Side-chain substitutions in a nanobody against a UPF0102 protein

The target was the UPF0102 protein SAMN06297280_0147 from Gammaproteobacteria.

Target sequence: MNSKGEYYEQLALDYLQQQGLSLVCRNFQCKAGEIDLIMRQGQQLVFIEVKYRASAAFGGALAAVTAAKQQKLLRAVRWYLQQHGGQSQPCRIDVLAIEGREPFHYNWLQNAFS

Starting nanobody, numbered sequentially along the chain: EVQLVESGGGVVQPGGSLRLSCAASGFTDEFYYEAWYRQAAGIERELIASIMLDVMINYVDSVKGRFTISRDNSENTMYLQMNSLRAEDTGLYYCARKDLVGNGPEYWGQGTLVTVSS

Predicted starting complex, target first:
Amino acid sequence: MNSKGEYYEQLALDYLQQQGLSLVCRNFQCKAGEIDLIMRQGQQLVFIEVKYRASAAFGGALAAVTAAKQQKLLRAVRWYLQQHGGQSQPCRIDVLAIEGREPFHYNWLQNAFS
Amino acid sequence: EVQLVESGGGVVQPGGSLRLSCAASGFTDEFYYEAWYRQAAGIERELIASIMLDVMINYVDSVKGRFTISRDNSENTMYLQMNSLRAEDTGLYYCARKDLVGNGPEYWGQGTLVTVSS
Repeated sequence: MNSKGEYYEQLALDYLQQQGLSLVCRNFQCKAGEIDLIMRQGQQLVFIEVKYRASAAFGGALAAVTAAKQQKLLRAVRWYLQQHGGQSQPCRIDVLAIEGREPFHYNWLQNAFS
Repeated sequence: EVQLVESGGGVVQPGGSLRLSCAASGFTDEFYYEAWYRQAAGIERELIASIMLDVMINYVDSVKGRFTISRDNSENTMYLQMNSLRAEDTGLYYCARKDLVGNGPEYWGQGTLVTVSS
């Protein structure tokens, strides 16, 4: 991740921690893909794709993630759950879009794949 | 041609059990969301259970502990095991499937009727 991506990822982490989520792992990578943030909200495991865009775009936060990136994210989540899936646990996949410039707007789409 | 076909509906007494099937054919998606919905007379169709990535299962509160969603990947078939059925479970049960990648359409089956009455 380049320095701009690291910056926006840190903004996302700070924002989500303020919302009550706790960090499990950042920048998880496997053969199948990568996951920007893995966090926990209560008992629920939350997989988060972080995206920056200069202005709000059509189609909400999920539209900011290309089909190819969506596939890599889903493969990485499946891989993660297979490695840790000996125990059933509630989980979800979110997209957090950081929009504009300071003060940034945070467009948090929970359960982006529902 | 993609197709979803529900089966397994019928008439059952309160406290009884039914198993619904949703056979999928013609789909080429690698990652998909599948769900069961039900529709009682005069009410909008409501989500009752969903599954994706084989392990991400969700239920609405009214069916938790009584209904179990599952799938058989070799048969490309999703199931809903319904136990301890109540009169309020009566309705038309639909399965639905959506490609998780992109903003594609949601596909629906024709529905299968479940009637719980004494």

All structures and binding effects were predicted by computation rather than measured.

The Glu30Asp/Val101Ala/Gly102Asn mutant was set against the template (the best design so far, initially the starting nanobody), and its predicted binding was far inferior. In the template, Glu30 of CDR1 formed salt bridges with target Arg75 and Arg78. In CDR3, Val101 lay against target Ala67 and Gln71, and the Gly102 backbone hydrogen-bonded to target Gln70. The mutant could not be placed reliably, leaving the cause unresolved.

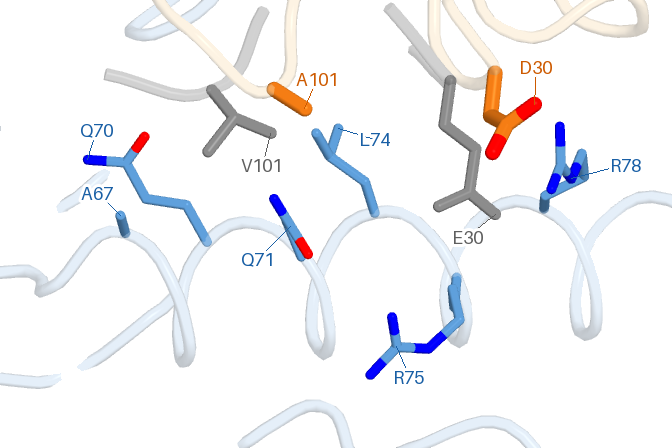
Val101Ala and Glu30Asp, with old side chains gray, new ones orange, and target residues including Ala67, Gln71, Arg75 and Arg78 blue. Throughout, dashed lines are the polar contacts of just the one model drawn; the description keeps to bonds found in a majority of the models.

Relative to the template, Glu30Tyr/Val55Leu/Met56Trp made the modelled interaction much weaker. In CDR2, Val55 and Met56 had shared target Leu81, with Met56 also reaching target Cys91, Arg92 and Ile93. No dependable complex emerged, but lost charge and added bulk were both plausible causes.

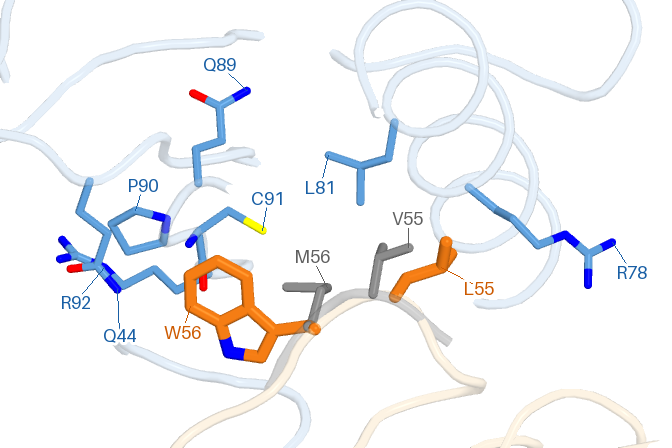
Met56Trp and Val55Leu, overlaid on the template's pose, near target Leu81, Cys91 and Arg92.

Put simply, Leu53Ile/Leu100Tyr/Gly102Phe was predicted to make the binder stick less tightly. The two binder leucines had converged on target Leu74, with Leu53 also meeting target Val77 and Leu100 target Phe113. The mutant's position was uncertain, although this hydrophobic patch may have suited the shape of leucine better.

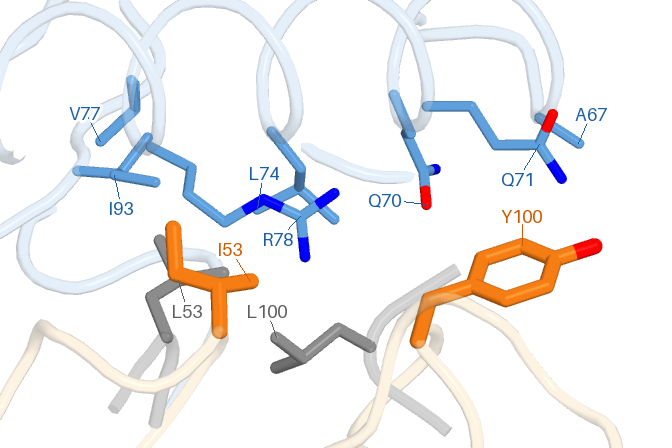
Leu53Ile and Leu100Tyr near target Gln70, Leu74 and Val77.

Tyr33Trp/Leu53Met/Val55Trp gave a worse predicted binder. Trp55 spread across target Val77, Arg78, Leu81 and Gln87, but binder Met56 lost target Leu81 and Met53 found no lasting partner. Trp33 only grazed target Phe113 and Ser114, whereas tyrosine had rested against the latter. One enlarged contact apparently did not repay the losses around it.

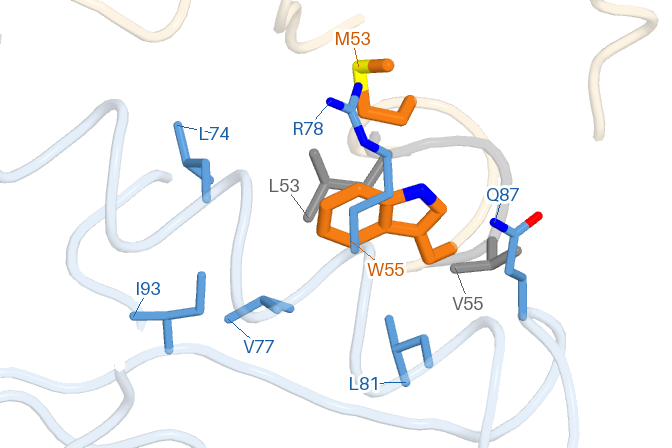
Val55Trp and Leu53Met near target Val77, Arg78, Leu81 and Gln87.

The Phe31Ile/Val55Met/Leu100Trp mutant was inferior to the template in computed binding. Met55 extended to target Gln82 and Gln87, while Ile31 kept target Leu74 and Arg75 but lost Arg78. Trp100 left target Leu74 and Phe113, and the contacts of binder Val101 and Gly102 vanished too, suggesting that the large ring dislodged CDR3.

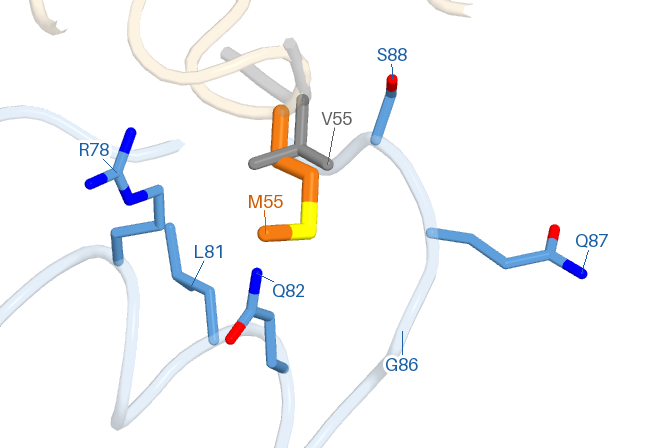
Val55Met near target Leu81, Gln82 and Gln87.

Relative to the template, Phe31Leu/Asp54Gly/Met56Ile strengthened the predicted interaction, and this mutant became the template. Leu31 held target Leu74 and Arg75 and exchanged Arg78 for Gln71, while binder Glu30 gained a backbone hydrogen bond to target Arg78. Ile56 kept only target Leu81 and Cyc91, and binder Tyr33 left target Ser114. Position 54 made no steady contact in either form. Compact aliphatic side chains may have seated better, or glycine may have eased the CDR2 turn, but the effects were inseparable.

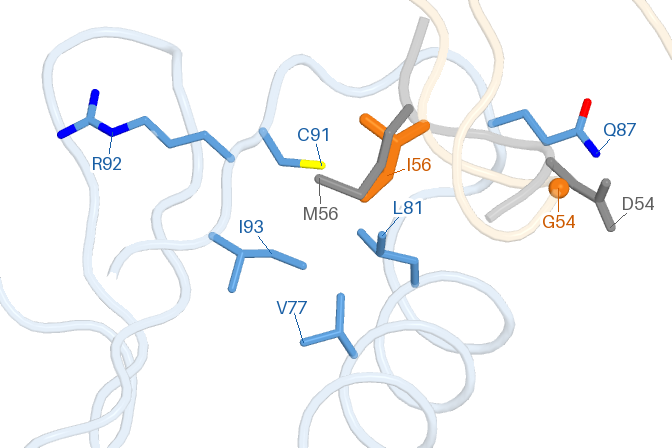
Met56Ile and Asp54Gly near target Leu81, Cys91 and Ile93.

Glu30Gly/Leu31Asp/Gly102Ala was expected to make the binder stick far less tightly. No reliable arrangement was found. The mutant lacked the acid that had paired with target Arg75 and Arg78, and its new acid replaced a leucine lying against target Leu74, where burying a charge would probably be costly.

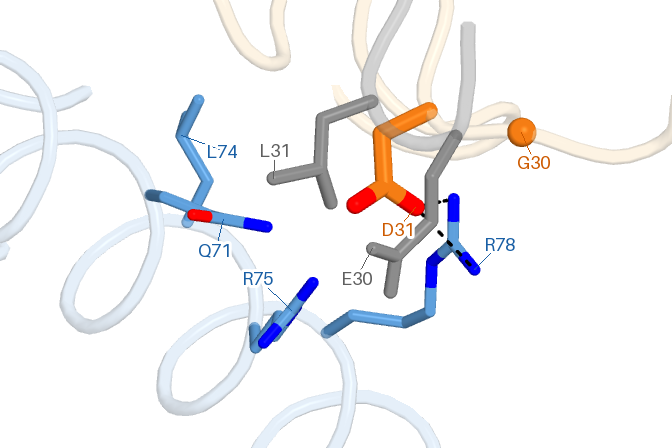
Leu31Asp and Glu30Gly near target Leu74, Arg75 and Arg78.

Glu30Ser/Ile57Tyr/Val101Ile yielded a worse binder in the model. Ile101 added target Gln70 and Leu74 to valine's contacts, and Tyr57 lost a marginal contact with target Gln87. Ser30 merely brushed target Arg78, so the missing salt bridges offered the likeliest explanation.

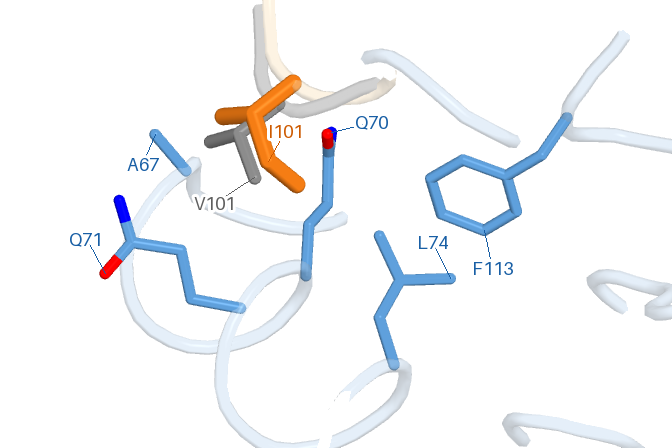
Val101Ile near target Ala67, Gln70, Gln71 and Leu74.

When the Leu31Ile/Leu53Asp/Ile57Met mutant was compared with the template, its predicted binding was far inferior. Its placement was too uncertain to assign contacts. Binder Leu53 had covered target Leu74, a nonpolar surface that presumably could not compensate an aspartate for shedding its water.

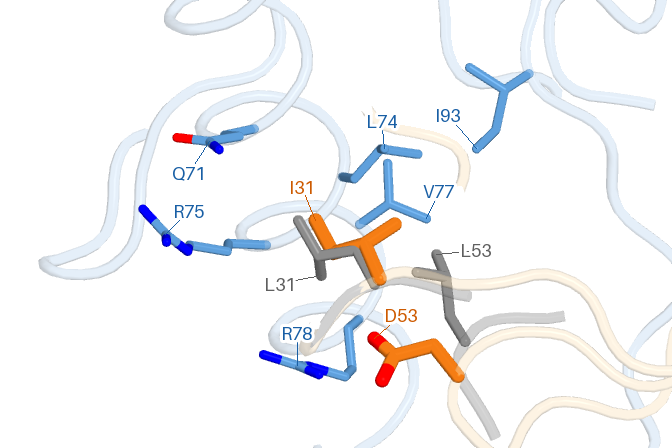
Leu53Asp and Leu31Ile, overlaid on the template's pose, near target Leu74, Arg75 and Val77.

Leu31Tyr/Val55Tyr/Ile57Leu made the computed interaction much weaker than the template's. Leu31 had fitted against target Gln71, Leu74 and Arg75, and Val55 against target Leu81 and Gln87. Two aromatic rings may have crowded the target helix, though no trustworthy structure was available to show it.

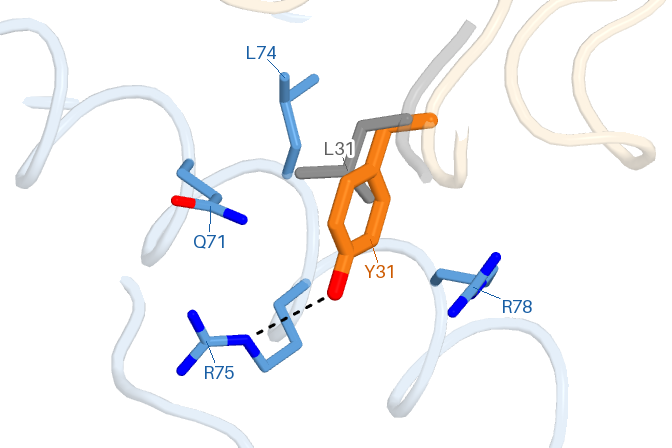
Leu31Tyr near target Gln71, Leu74, Arg75 and Arg78.

In short, Gly54Tyr/Val55Ile/Ile57Leu greatly loosened the binder's predicted hold. The mutant had no well-defined position on the target. Of the three original residues, only Val55 had made substantial contact, so a disturbed CDR2 conformation was one possible cause.

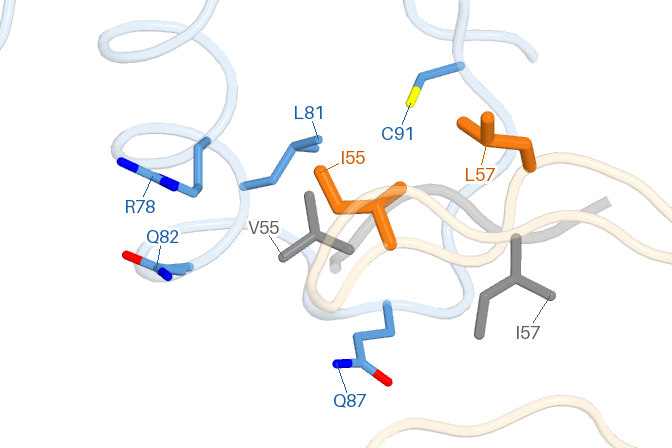
Val55Ile and Ile57Leu, overlaid on the template's pose, near target Leu81 and Gln87.

Met52Ile/Ile56Met/Glu106Lys gave a far worse predicted binder. Ile52 retained target Phe113, Met56 traded target Leu81 for Arg92 and Ile93, and position 106 still had no steady partner. The nanobody shifted, bringing its Asn58 to target Asn111 and Ser114 but parting Leu100 from target Phe113 and Gly102 from target Gln70. The new contacts seemed a poor exchange for the old.

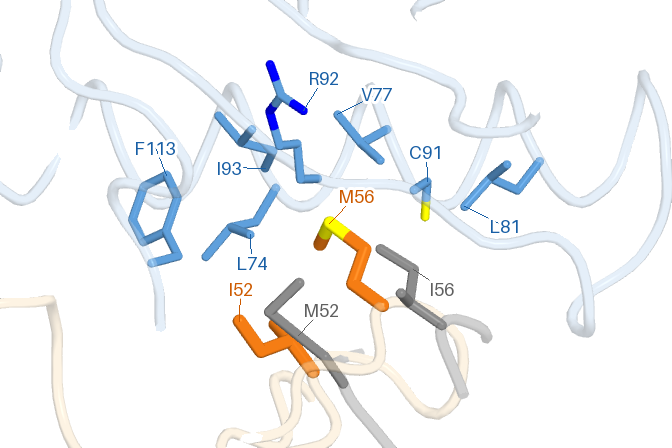
Ile56Met and Met52Ile near target Leu81, Cys91, Ile93 and Phe113.

Set against the template, the Leu53His/Val55Ile/Leu100Arg mutant showed far inferior modelled binding. No convincing complex was obtained. Two binder leucines that had covered target Leu74 became polar or charged, probably a poor match for that hydrophobic surface.

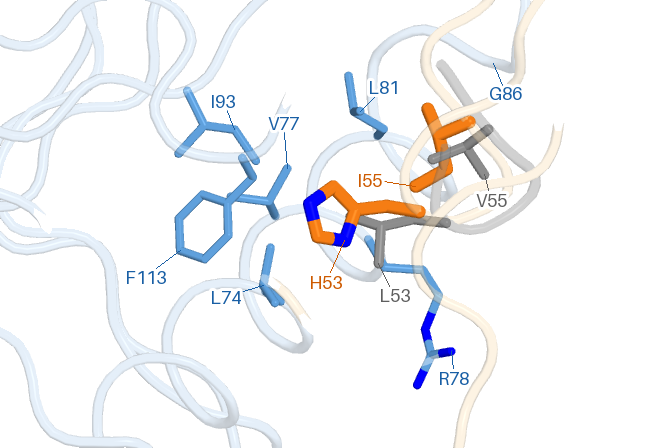
Leu53His and Val55Ile, overlaid on the template's pose, near target Leu74, Val77 and Leu81.

Relative to the template, Ile57Met/Leu100His/Gly102Ile made the predicted interaction much weaker. The new contacts could not be established. Histidine may have matched target Leu74 and Phe113 poorly, and a branched residue at binder position 102 may have strained the backbone that had bonded to target Gln70.

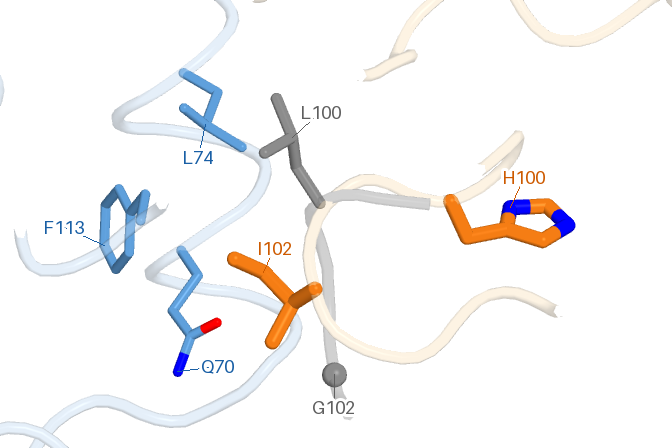
Gly102Ile and Leu100His near target Gln70, Leu74 and Phe113.

Gly54His/Val55Gln/Ile56Met was computed to make the binder stick far less tightly. Gln55 kept target Leu81 but lost Gln87, and binder Val101 lost target Ala67. However, Met56 added target Arg92 and Ile93, binder Tyr33 regained target Ser114, and binder Asn58 hydrogen-bonded to the backbone of target Cys91. The contacts did not explain so large a decline.

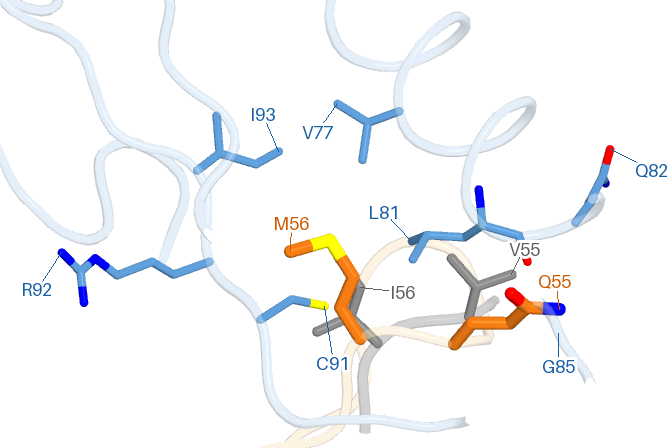
Ile56Met and Val55Gln near target Leu81, Cys91, Arg92 and Ile93.

Glu30Asp/Asp99Pro/Gly104Arg produced a better predicted binder, which became the template. Asp30 preserved glutamate's interactions with target Arg75 and Arg78. Where glycine had made no steady contact, Arg104 lay against target Phe113 and hydrogen-bonded to its backbone. Target Gln70 lost its bond to binder Gly102 but met binder Val101. The arginine plausibly supplied a new anchor, although Pro99, itself without a target partner, might also have helped by stiffening CDR3.

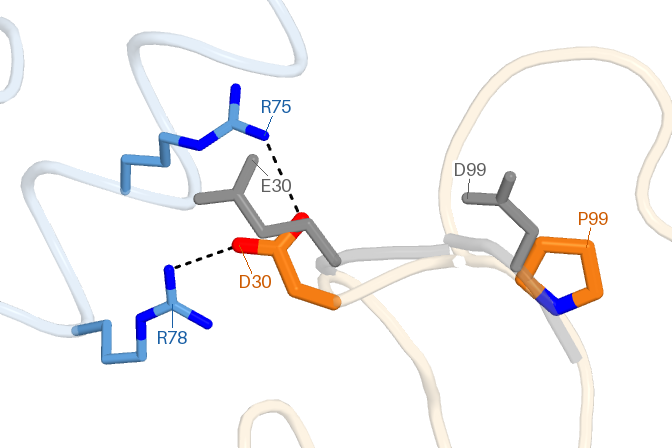
Glu30Asp and Asp99Pro, shown with target Arg75 and Arg78.

The Tyr32Phe/Tyr33Met/Pro105Lys mutant was set against the template, and its predicted binding was superior, so all three substitutions were carried forward. None of these positions steadily touched the target before or after. Binder Arg104 gained a hydrogen bond to the backbone of target Ser114, suggesting an indirect effect on loop shape.

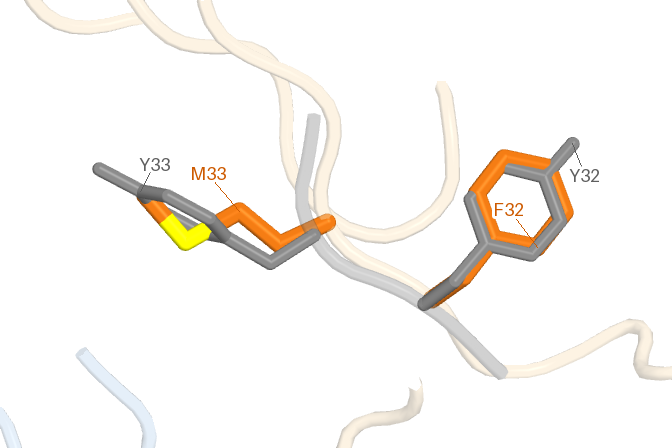
Tyr33Met and Tyr32Phe, with no target residue close enough to be drawn.

Relative to the new template, Asp30Ala/Leu31Met/Met52Gly greatly weakened the modelled interaction. The binding geometry was left undetermined. Alanine could not form salt bridges with target Arg75 and Arg78, and glycine had no side chain to offer target Phe113, so either loss may have contributed.

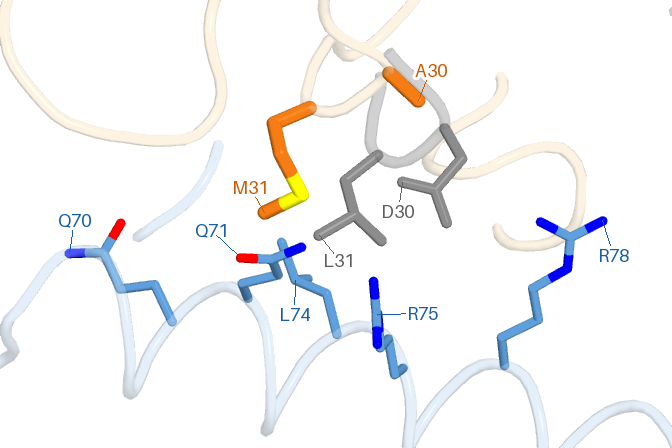
Leu31Met and Asp30Ala near target Leu74, Arg75 and Arg78.

Put simply, Leu31Ala/Val55Thr/Val101Ile was predicted to make the binder hold far less tightly. Ala31 only skimmed target Leu74 and Arg78, Thr55 left target Arg78 and Leu81 for Gln87, and binder Asp30 lost its salt bridge to target Arg78. Ile101 added target Leu74, apparently too little to offset these losses along the helix.

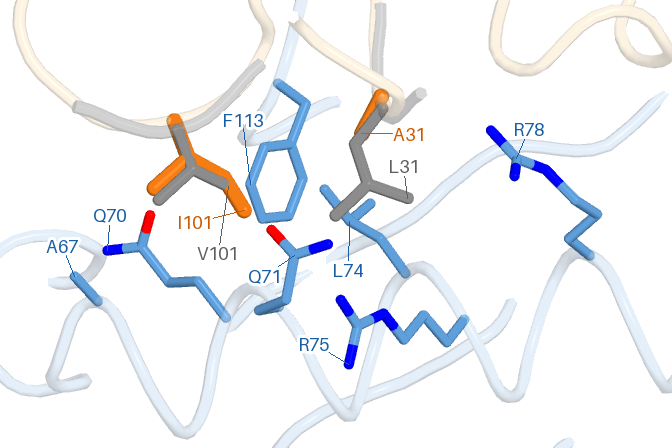
Val101Ile and Leu31Ala near target Ala67, Gln71, Leu74 and Arg78.

The best design overall carried Glu30Asp, Phe31Leu, Tyr32Phe, Tyr33Met, Asp54Gly, Met56Ile, Asp99Pro, Gly104Arg and Pro105Lys. It was predicted to bind far better than the starting nanobody, with a confidently modelled interface.

Final sequence: EVQLVESGGGVVQPGGSLRLSCAASGFTDDLFMEAWYRQAAGIERELIASIMLGVIINYVDSVKGRFTISRDNSENTMYLQMNSLRAEDTGLYYCARKPLVGNRKEYWGQGTLVTVSS

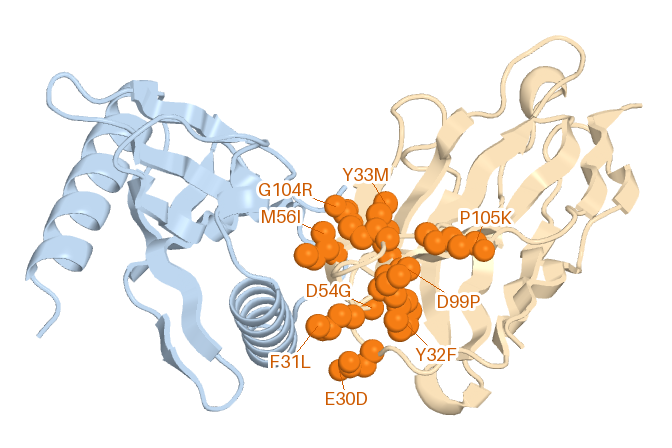
The final complex, with the target pale blue, the binder pale orange, and side chains that differ from the start as orange spheres.

The predictions favored a binder that covered the target's helical face around Leu74 and Leu81 with medium-sized aliphatic side chains. Binder Leu31, Leu53 and Leu100 surrounded target Leu74, Val55 and Ile56 covered target Leu81, Val101 met target Ala67, Gln70 and Gln71, and Met52 rested on target Phe113. Polar anchors completed the interface. An acid at binder position 30, either aspartate or glutamate, paired with target Arg75 and Arg78, binder Arg104 bonded to the backbone of target Phe113 and Ser114, and binder Lys98 also bonded to that of Ser114.

The predictions disfavored mutants that removed the acid, put polar residues or large rings at the aliphatic positions, or replaced binder Gly54 or Gly102. Extra contacts were no guarantee of improvement. Because the substitutions always came in groups, these preferences remained inferences about combinations rather than isolated effects of single residues.